Target, bacterial twitching motility protein PilT: MSGSAPFLLDTHVVVWAVHEPDRLSTHARALITDVRHELLVSAASAWELATKSRVGKLPGGELLVATFEQQVAALGATLVDITPQDAILAGGFAWSHRDPFDRMLAAQALTRSGVLVTADPALTALAAVPTVW

Starting nanobody, numbered sequentially along the chain: QWQLVESGGGLVQAGGSLRLSCTASGRDVSDSNAGWYRQTAGNEREWVAFILPSGFTIYADSVKGRFTISRDNAKNTVYLQMNSLKPEDTAVYYCARILVSLANAVLYIYWGQGTPVTVSS

The predicted pose of the binder on its target:
């Protein structure tokens, strides 16, 4: 391996890894299960899941929200906070995409010199952020 | 004033190899993400490979196993070794450096001017 990087999981990747692992690509599944990799999950994903559950856009998501920290730990991932620097970059950097959760995940991948694990076309099209799927 | 200077492009037969170089002059960019992109006429610029300051590398599926990105921080240079070239690899290749200013909440993408690669069958 020519170097290492932390892998920040997109919110849907967390959901699929916990509940629907067959929806992960072969590469993403191999990446998440390899104990050599440092996996990160953002507090922004907790916020996104709680929001979607409250507004009815995450059927059955109440248990995932209630057990979020245990599920992140069970994946072998580290939960990372949103720092003021993360928030300022996420809010300010030049990108027309308005989704604040996507903007936060992109910013945090950059501030931690990491790679974002995602299938979301908006994130994979963002030239500045390395992504895998 | 600093700049990115690309070199190494040209015409090559299918199955051949080329090595692209991208050297930054006037600024130490060893702490930045670096990448190679390519563009054909009428299409959006397509990501090819990334290399992080740690040396970690990521490749587009279309080039995995054939292309290798590397960096030499002492020379402020990023390389793209392209092997087993195919006609569909024909494009203008751009290097990029991604710089983040946390104090100003700004993300800068600096592009080279591009180097044409033509793969003939």
């Amino acid at each position: 391996m020519s170097g290492s990087a932390p892998f920040l999981l997109d919110t849907h990747v967390v959901v699929w890894a916990v509940h629907e692992p067959d929806r992960l690509s072969t590469h993403a599944r191999a990446l998440i299960t390899d104990v050599r990799h440092e996996l990160l999950v953002s507090a922004a994903s907790a916020w996104e899941l709680a929001t979607k559950s409250r507004v009815g856009k995450l059927p059955g998501g109440e248990l995932l929200v209630a057990t979020f920290e245990q599920q992140v730990a069970a994946l072998g991932a580290t939960l990372v906070d949103i720092t003021p620097q993360d928030a300022i970059l996420a809010g300010g950097f030049a990108w027309s995409h308005r989704d604040p959760f996507d903007r936060m995940l992109a910013a945090q991948a950059l501030t931690r010199s990491g790679v974002l694990v995602t299938a979301d076309p908006a994130l994979t099209a963002l030239a500045a952020v390395p992504t895998v799927w | 004033q600093w700049q990115l200077v690309e070199s190494g492009g040209g015409l090559v037969q299918a199955g051949g190899s080329l090595r692209l170089s991208c050297t930054a002059s006037g600024r130490d960019v060893s702490d930045s993400n670096a990448g190679w992109y390519r563009q054909t006429a009428g299409n959006e610029r397509e990501w090819v490979a990334f290399i992080l300051p740690s040396g970690f590398t990521i490749y587009a599926d279309s080039v995995k196993g054939r292309f290798t990105i590397s960096r030499d921080n002492a020379k402020n240079t990023v390389y793209l070794q392209m092997n087993s070239l195919k006609p569909e690899d024909t494009a203008v290749y751009y290097c990029a450096r991604i710089l983040v200013s946390l104090a100003n909440a700004v993300l800068y993408i600096y592009w080279g001017q591009g180097t044409p690669v033509t793969v003939s069958s």

All structures and outcomes described here were predicted by computation, and none was measured experimentally.

## Trial 1

The starting nanobody, the first template, received F50→Y + L52→R + G55→N in CDR2. F50 had rested against target V129 and P130, L52 against target G114 and P130, and G55 had grazed target S2 and G3. The variant ranked far worse and could not be placed reliably on the target. Added polarity around target P130 may have been responsible, although no change was isolated.

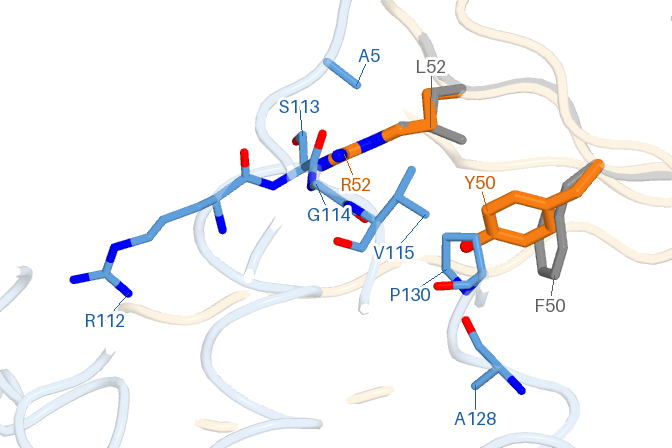
F50→Y and L52→R near target G114, V115 and P130, with old side chains gray, new ones orange and target residues blue. These views use one predicted model apiece and draw its polar contacts as dashes; a bond that most other predictions lack is treated as absent in the text.

## Trial 2

F50→V + S54→L + F56→H altered F50 and two other CDR2 residues: S54 had hydrogen-bonded to the backbone of target S4, and F56 had lain against target G3, S4, A5, F7 and V115. The combination was predicted to be severely damaging. Its interface was uncertain, but losing both phenyl rings and a hydroxyl plausibly cost packing and a hydrogen bond.

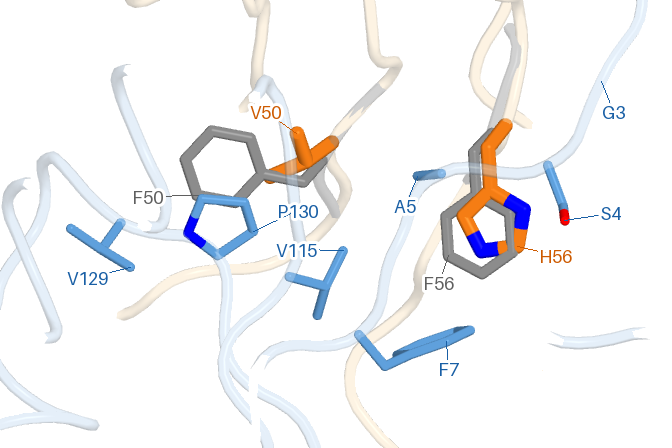
F56→H and F50→V with target A5, F7, V115 and P130.

## Trial 3

I58→Y replaced a CDR2 residue that contacted target V115, P130 and V132. This single change gave a much poorer predicted binder, with no dependable binding geometry. The nonpolar patch probably suited a compact aliphatic side chain better than a long, polar-tipped ring.

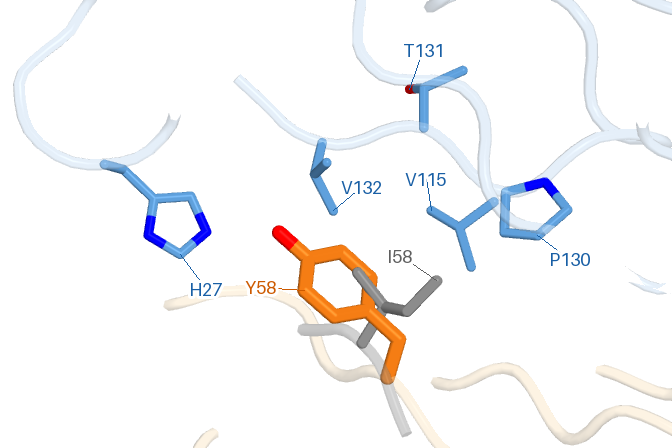
I58→Y beside target V115, P130 and V132.

## Trial 4

G55→M + F56→W + A105→L enlarged three binder residues. G55 and F56 had faced the target's N-terminal segment, while A105 in CDR3 had touched helical target residue I88. The design ranked far below the template. Its contacts could not be assigned, so crowding at any of these sites remained only a possible cause.

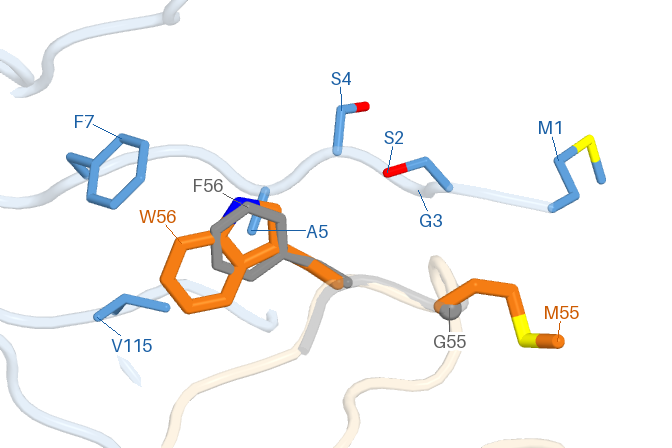
F56→W and G55→M near target S2, G3, F7 and V115.

## Trial 5

F50→W + L52→P + L107→M changed two CDR2 neighbours of target P130 and a CDR3 leucine that met target F93, L110 and A128. A far poorer predicted binder resulted, without a credible complex. Proline may have distorted CDR2, or the other replacements may have fitted their nonpolar sites badly.

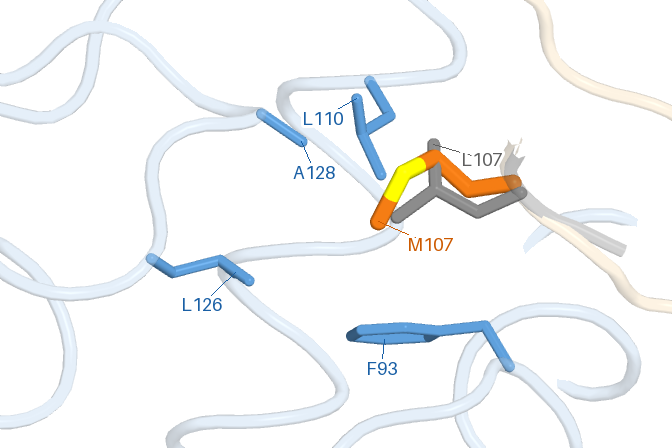
L107→M among target F93, L110, L126 and A128.

## Trial 6

F56→E exchanged the ring lying against target G3, S4, A5, F7 and V115 for an acidic side chain. On its own, this was predicted to be highly damaging. No reliable interface emerged, probably because a carboxylate is costly to bury beside target F7 and V115 and cannot reproduce a ring's flat surface.

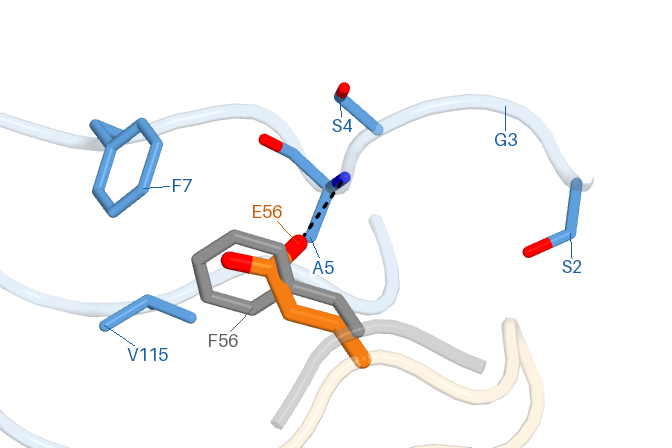
F56→E with target G3, S4, A5, F7 and V115.

## Trial 7

N33→W + S54→Y + F56→G involved a CDR1 residue that skimmed target L110, A128 and P130, together with the serine and phenylalanine holding the target's N-terminal segment. The variant ranked much worse, and its placement was unresolved. Removing the F56 ring was a likely contributor, although the two new aromatics could also have interfered.

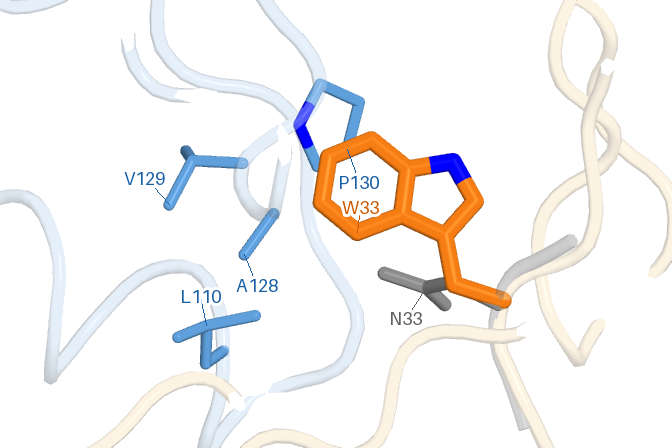
N33→W near target L110, A128, V129 and P130.

## Trial 8

G55→K + V106→L + I109→M spanned CDR2 and CDR3. G55 had only brushed target S2 and G3, as had V106 target L89, whereas I109 had sat against target A128. The set was predicted to be advantageous, and this design became the template. K55 and L106 kept the same marginal contacts, while M109 reached target A127 as well as A128. Flexible methionine may have covered these alanines more fully, but its contribution was not isolated.

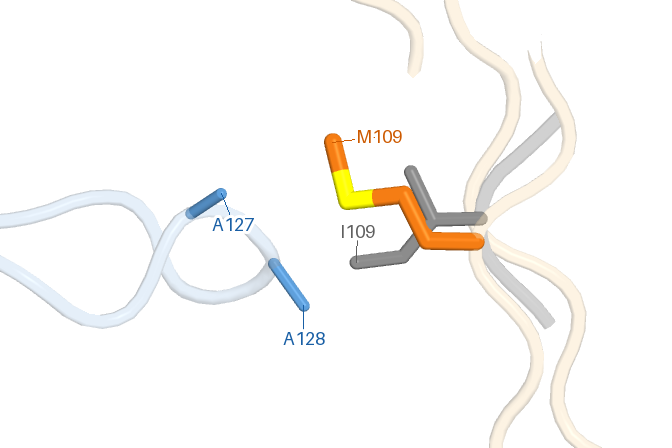
I109→M beside target A127 and A128.

## Trial 9

S54→G + F56→N + L106→G removed the hydroxyl bonded to target S4, the ring beside target F7 and V115, and a light contact with target L89. Relative to the new template, this was a much poorer predicted binder. The complex was poorly defined, perhaps through lost nonpolar packing and the flexibility of two extra glycines.

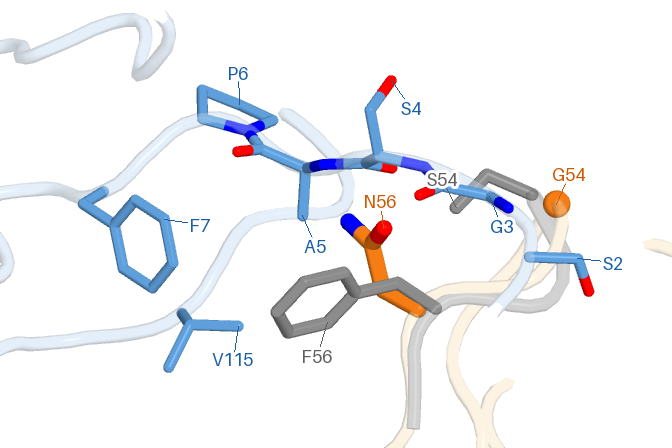
F56→N and S54→G near target S4, A5, F7 and V115.

## Trial 10

F56→V + L106→S + M109→L affected the same ring, the leucine bordering target L89 and the methionine covering target A127 and A128. The design ranked far worse, with no trustworthy contacts. Valine preserved hydrophobicity at binder position 56 but may have lacked the reach; the other changes could equally have mattered.

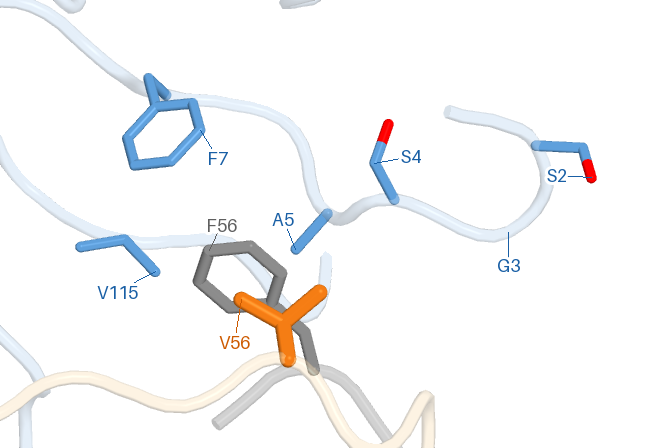
F56→V with target S4, A5, F7 and V115.

## Trial 11

V29→I + L99→Y + S101→D changed one CDR1 and two CDR3 residues, none in sustained contact with the target. The variant ranked better and was carried forward as the template. The new side chains made no lasting contacts either, leaving the gain unexplained by the interface. An effect on loop conformation was possible.

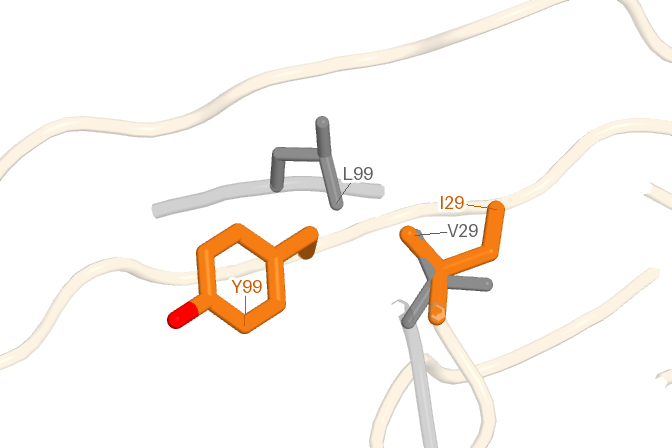
V29→I and L99→Y, with no target residue close enough to be drawn.

## Trial 12

P53→K replaced a CDR2 proline that had no persistent target contact. It yielded a better predicted binder, which became the template. K53 lightly touched target S113, while binder L52 lost its contact with target G114. These small shifts did not clearly explain the improvement; releasing proline's backbone constraint may have helped the loop settle.

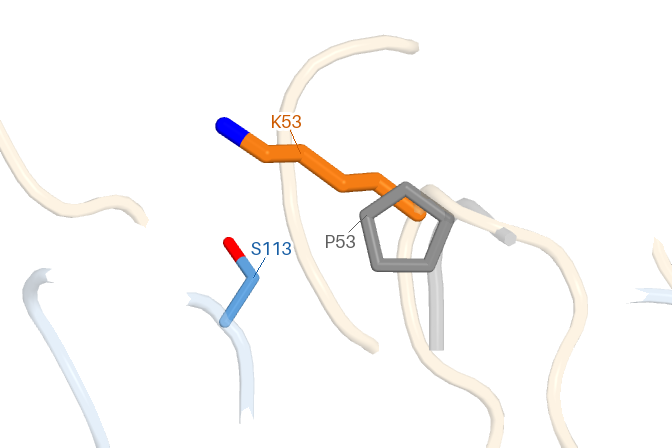
P53→K beside target S113.

## Trial 13

K53→F + S54→P + F56→I altered the lysine near target S113, the serine bonded to target S4 and the ring against target F7 and V115. Together they were predicted to be strongly damaging, and no convincing arrangement was found. Proline lacks serine's hydroxyl and isoleucine is branched rather than flat, so the hold on the target's N-terminal segment may have suffered.

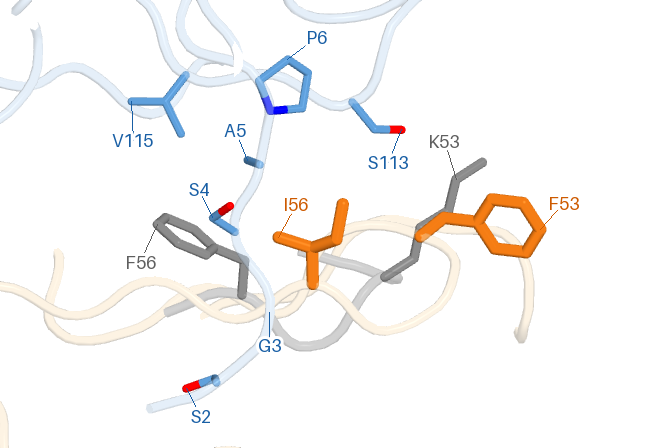
F56→I and K53→F near target S4, A5, S113 and V115.

## Trial 14

L107→G removed a CDR3 side chain that, in this template, nestled against target F93 and L110. The design ranked far worse and had no well-defined position on the target. This isolated change suggested that leucine supplied important hydrophobic packing, although glycine may also have loosened the loop.

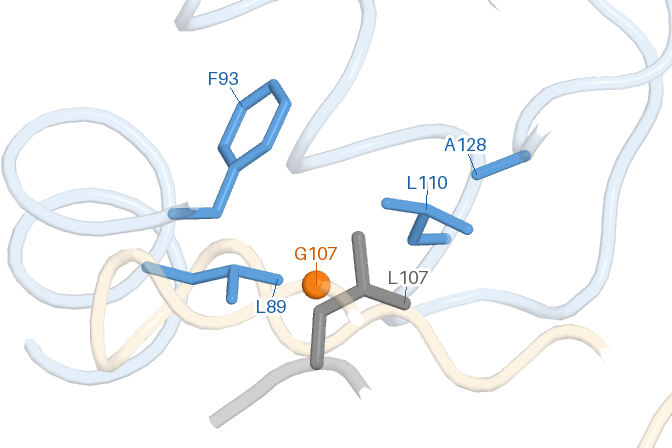
L107→G with target L89, F93, L110 and A128.

## Trial 15

F50→A + L106→P + L107→F changed residues that respectively contacted target P130, grazed target L89 and met target F93 and L110. The result was a far poorer predicted binder with an indeterminate interface. A cavity at binder position 50, a proline-distorted CDR3 or an oversized ring at 107 could each have contributed.

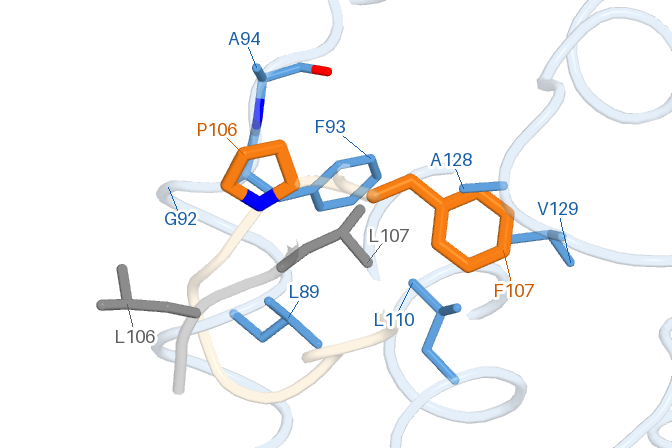
L107→F and L106→P near target L89, F93 and L110.

## Trial 16

Before K55→T + L102→D + L106→R, binder K55 had formed a backbone hydrogen bond with target S2, L102 had leaned on target T111, and L106 had skirted target L89. The changes were predicted to be very damaging. New contacts could not be established, but replacing two leucines with charged residues beside the target's helices may have been unfavorable.

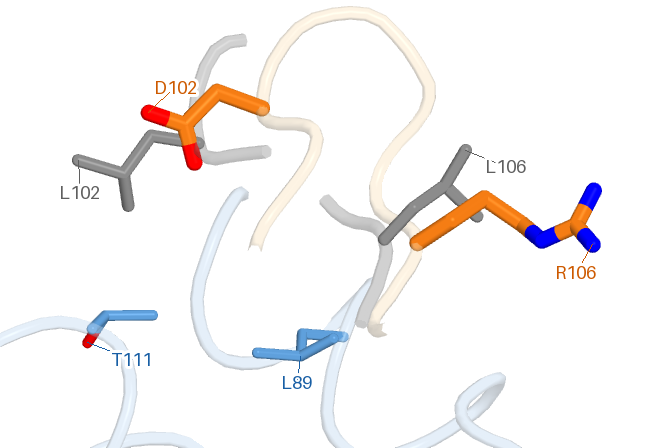
L102→D and L106→R with target L89 and T111.

## Final design and target preferences

The best design overall came from trial 12: QWQLVESGGGLVQAGGSLRLSCTASGRDISDSNAGWYRQTAGNEREWVAFILKSKFTIYADSVKGRFTISRDNAKNTVYLQMNSLKPEDTAVYYCARIYVDLANALLYMYWGQGTPVTVSS

It carried V29→I + P53→K + G55→K + L99→Y + S101→D + V106→L + I109→M and ranked far better than the starting nanobody. Its interface was predicted with moderate confidence.

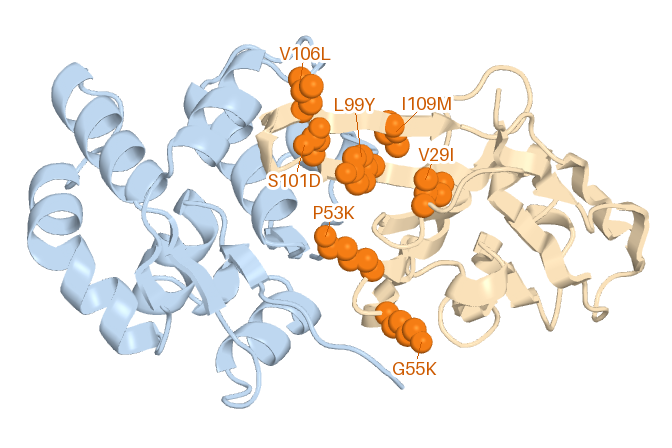
The final complex, with the target pale blue, the binder pale orange and side chains differing from the start as orange spheres.

The predictions favored a largely nonpolar binding face. In CDR2, this meant a phenyl ring at 56 against the target's N-terminal segment and V115, a compact aliphatic residue at 58 against target V115 and P130, and phenylalanine at 50 over target P130. In CDR3, it meant leucine at 107 against target F93 and L110. Single changes supported the preferences at 56, 58 and 107; evidence at 50 came only from combinations.

Elsewhere in the model, aliphatic binder residues V100, L102 and A105 met the target's helices, while binder I98, M109 and W111 covered the target's A127–A128 stretch. Hydroxyl-bearing binder residues Y37 and S54 hydrogen-bonded to the target backbone at A127 and S4, and binder K55 added a backbone hydrogen bond with target S2.

Overall, the predictions favored preserving this core and varying its margins, as with lysines at binder positions 53 and 55. They disfavored an acid at 56, a bulky aromatic at 58 and loss of the side chain at 107, as well as every tested combination that replaced binder F50, S54 or F56.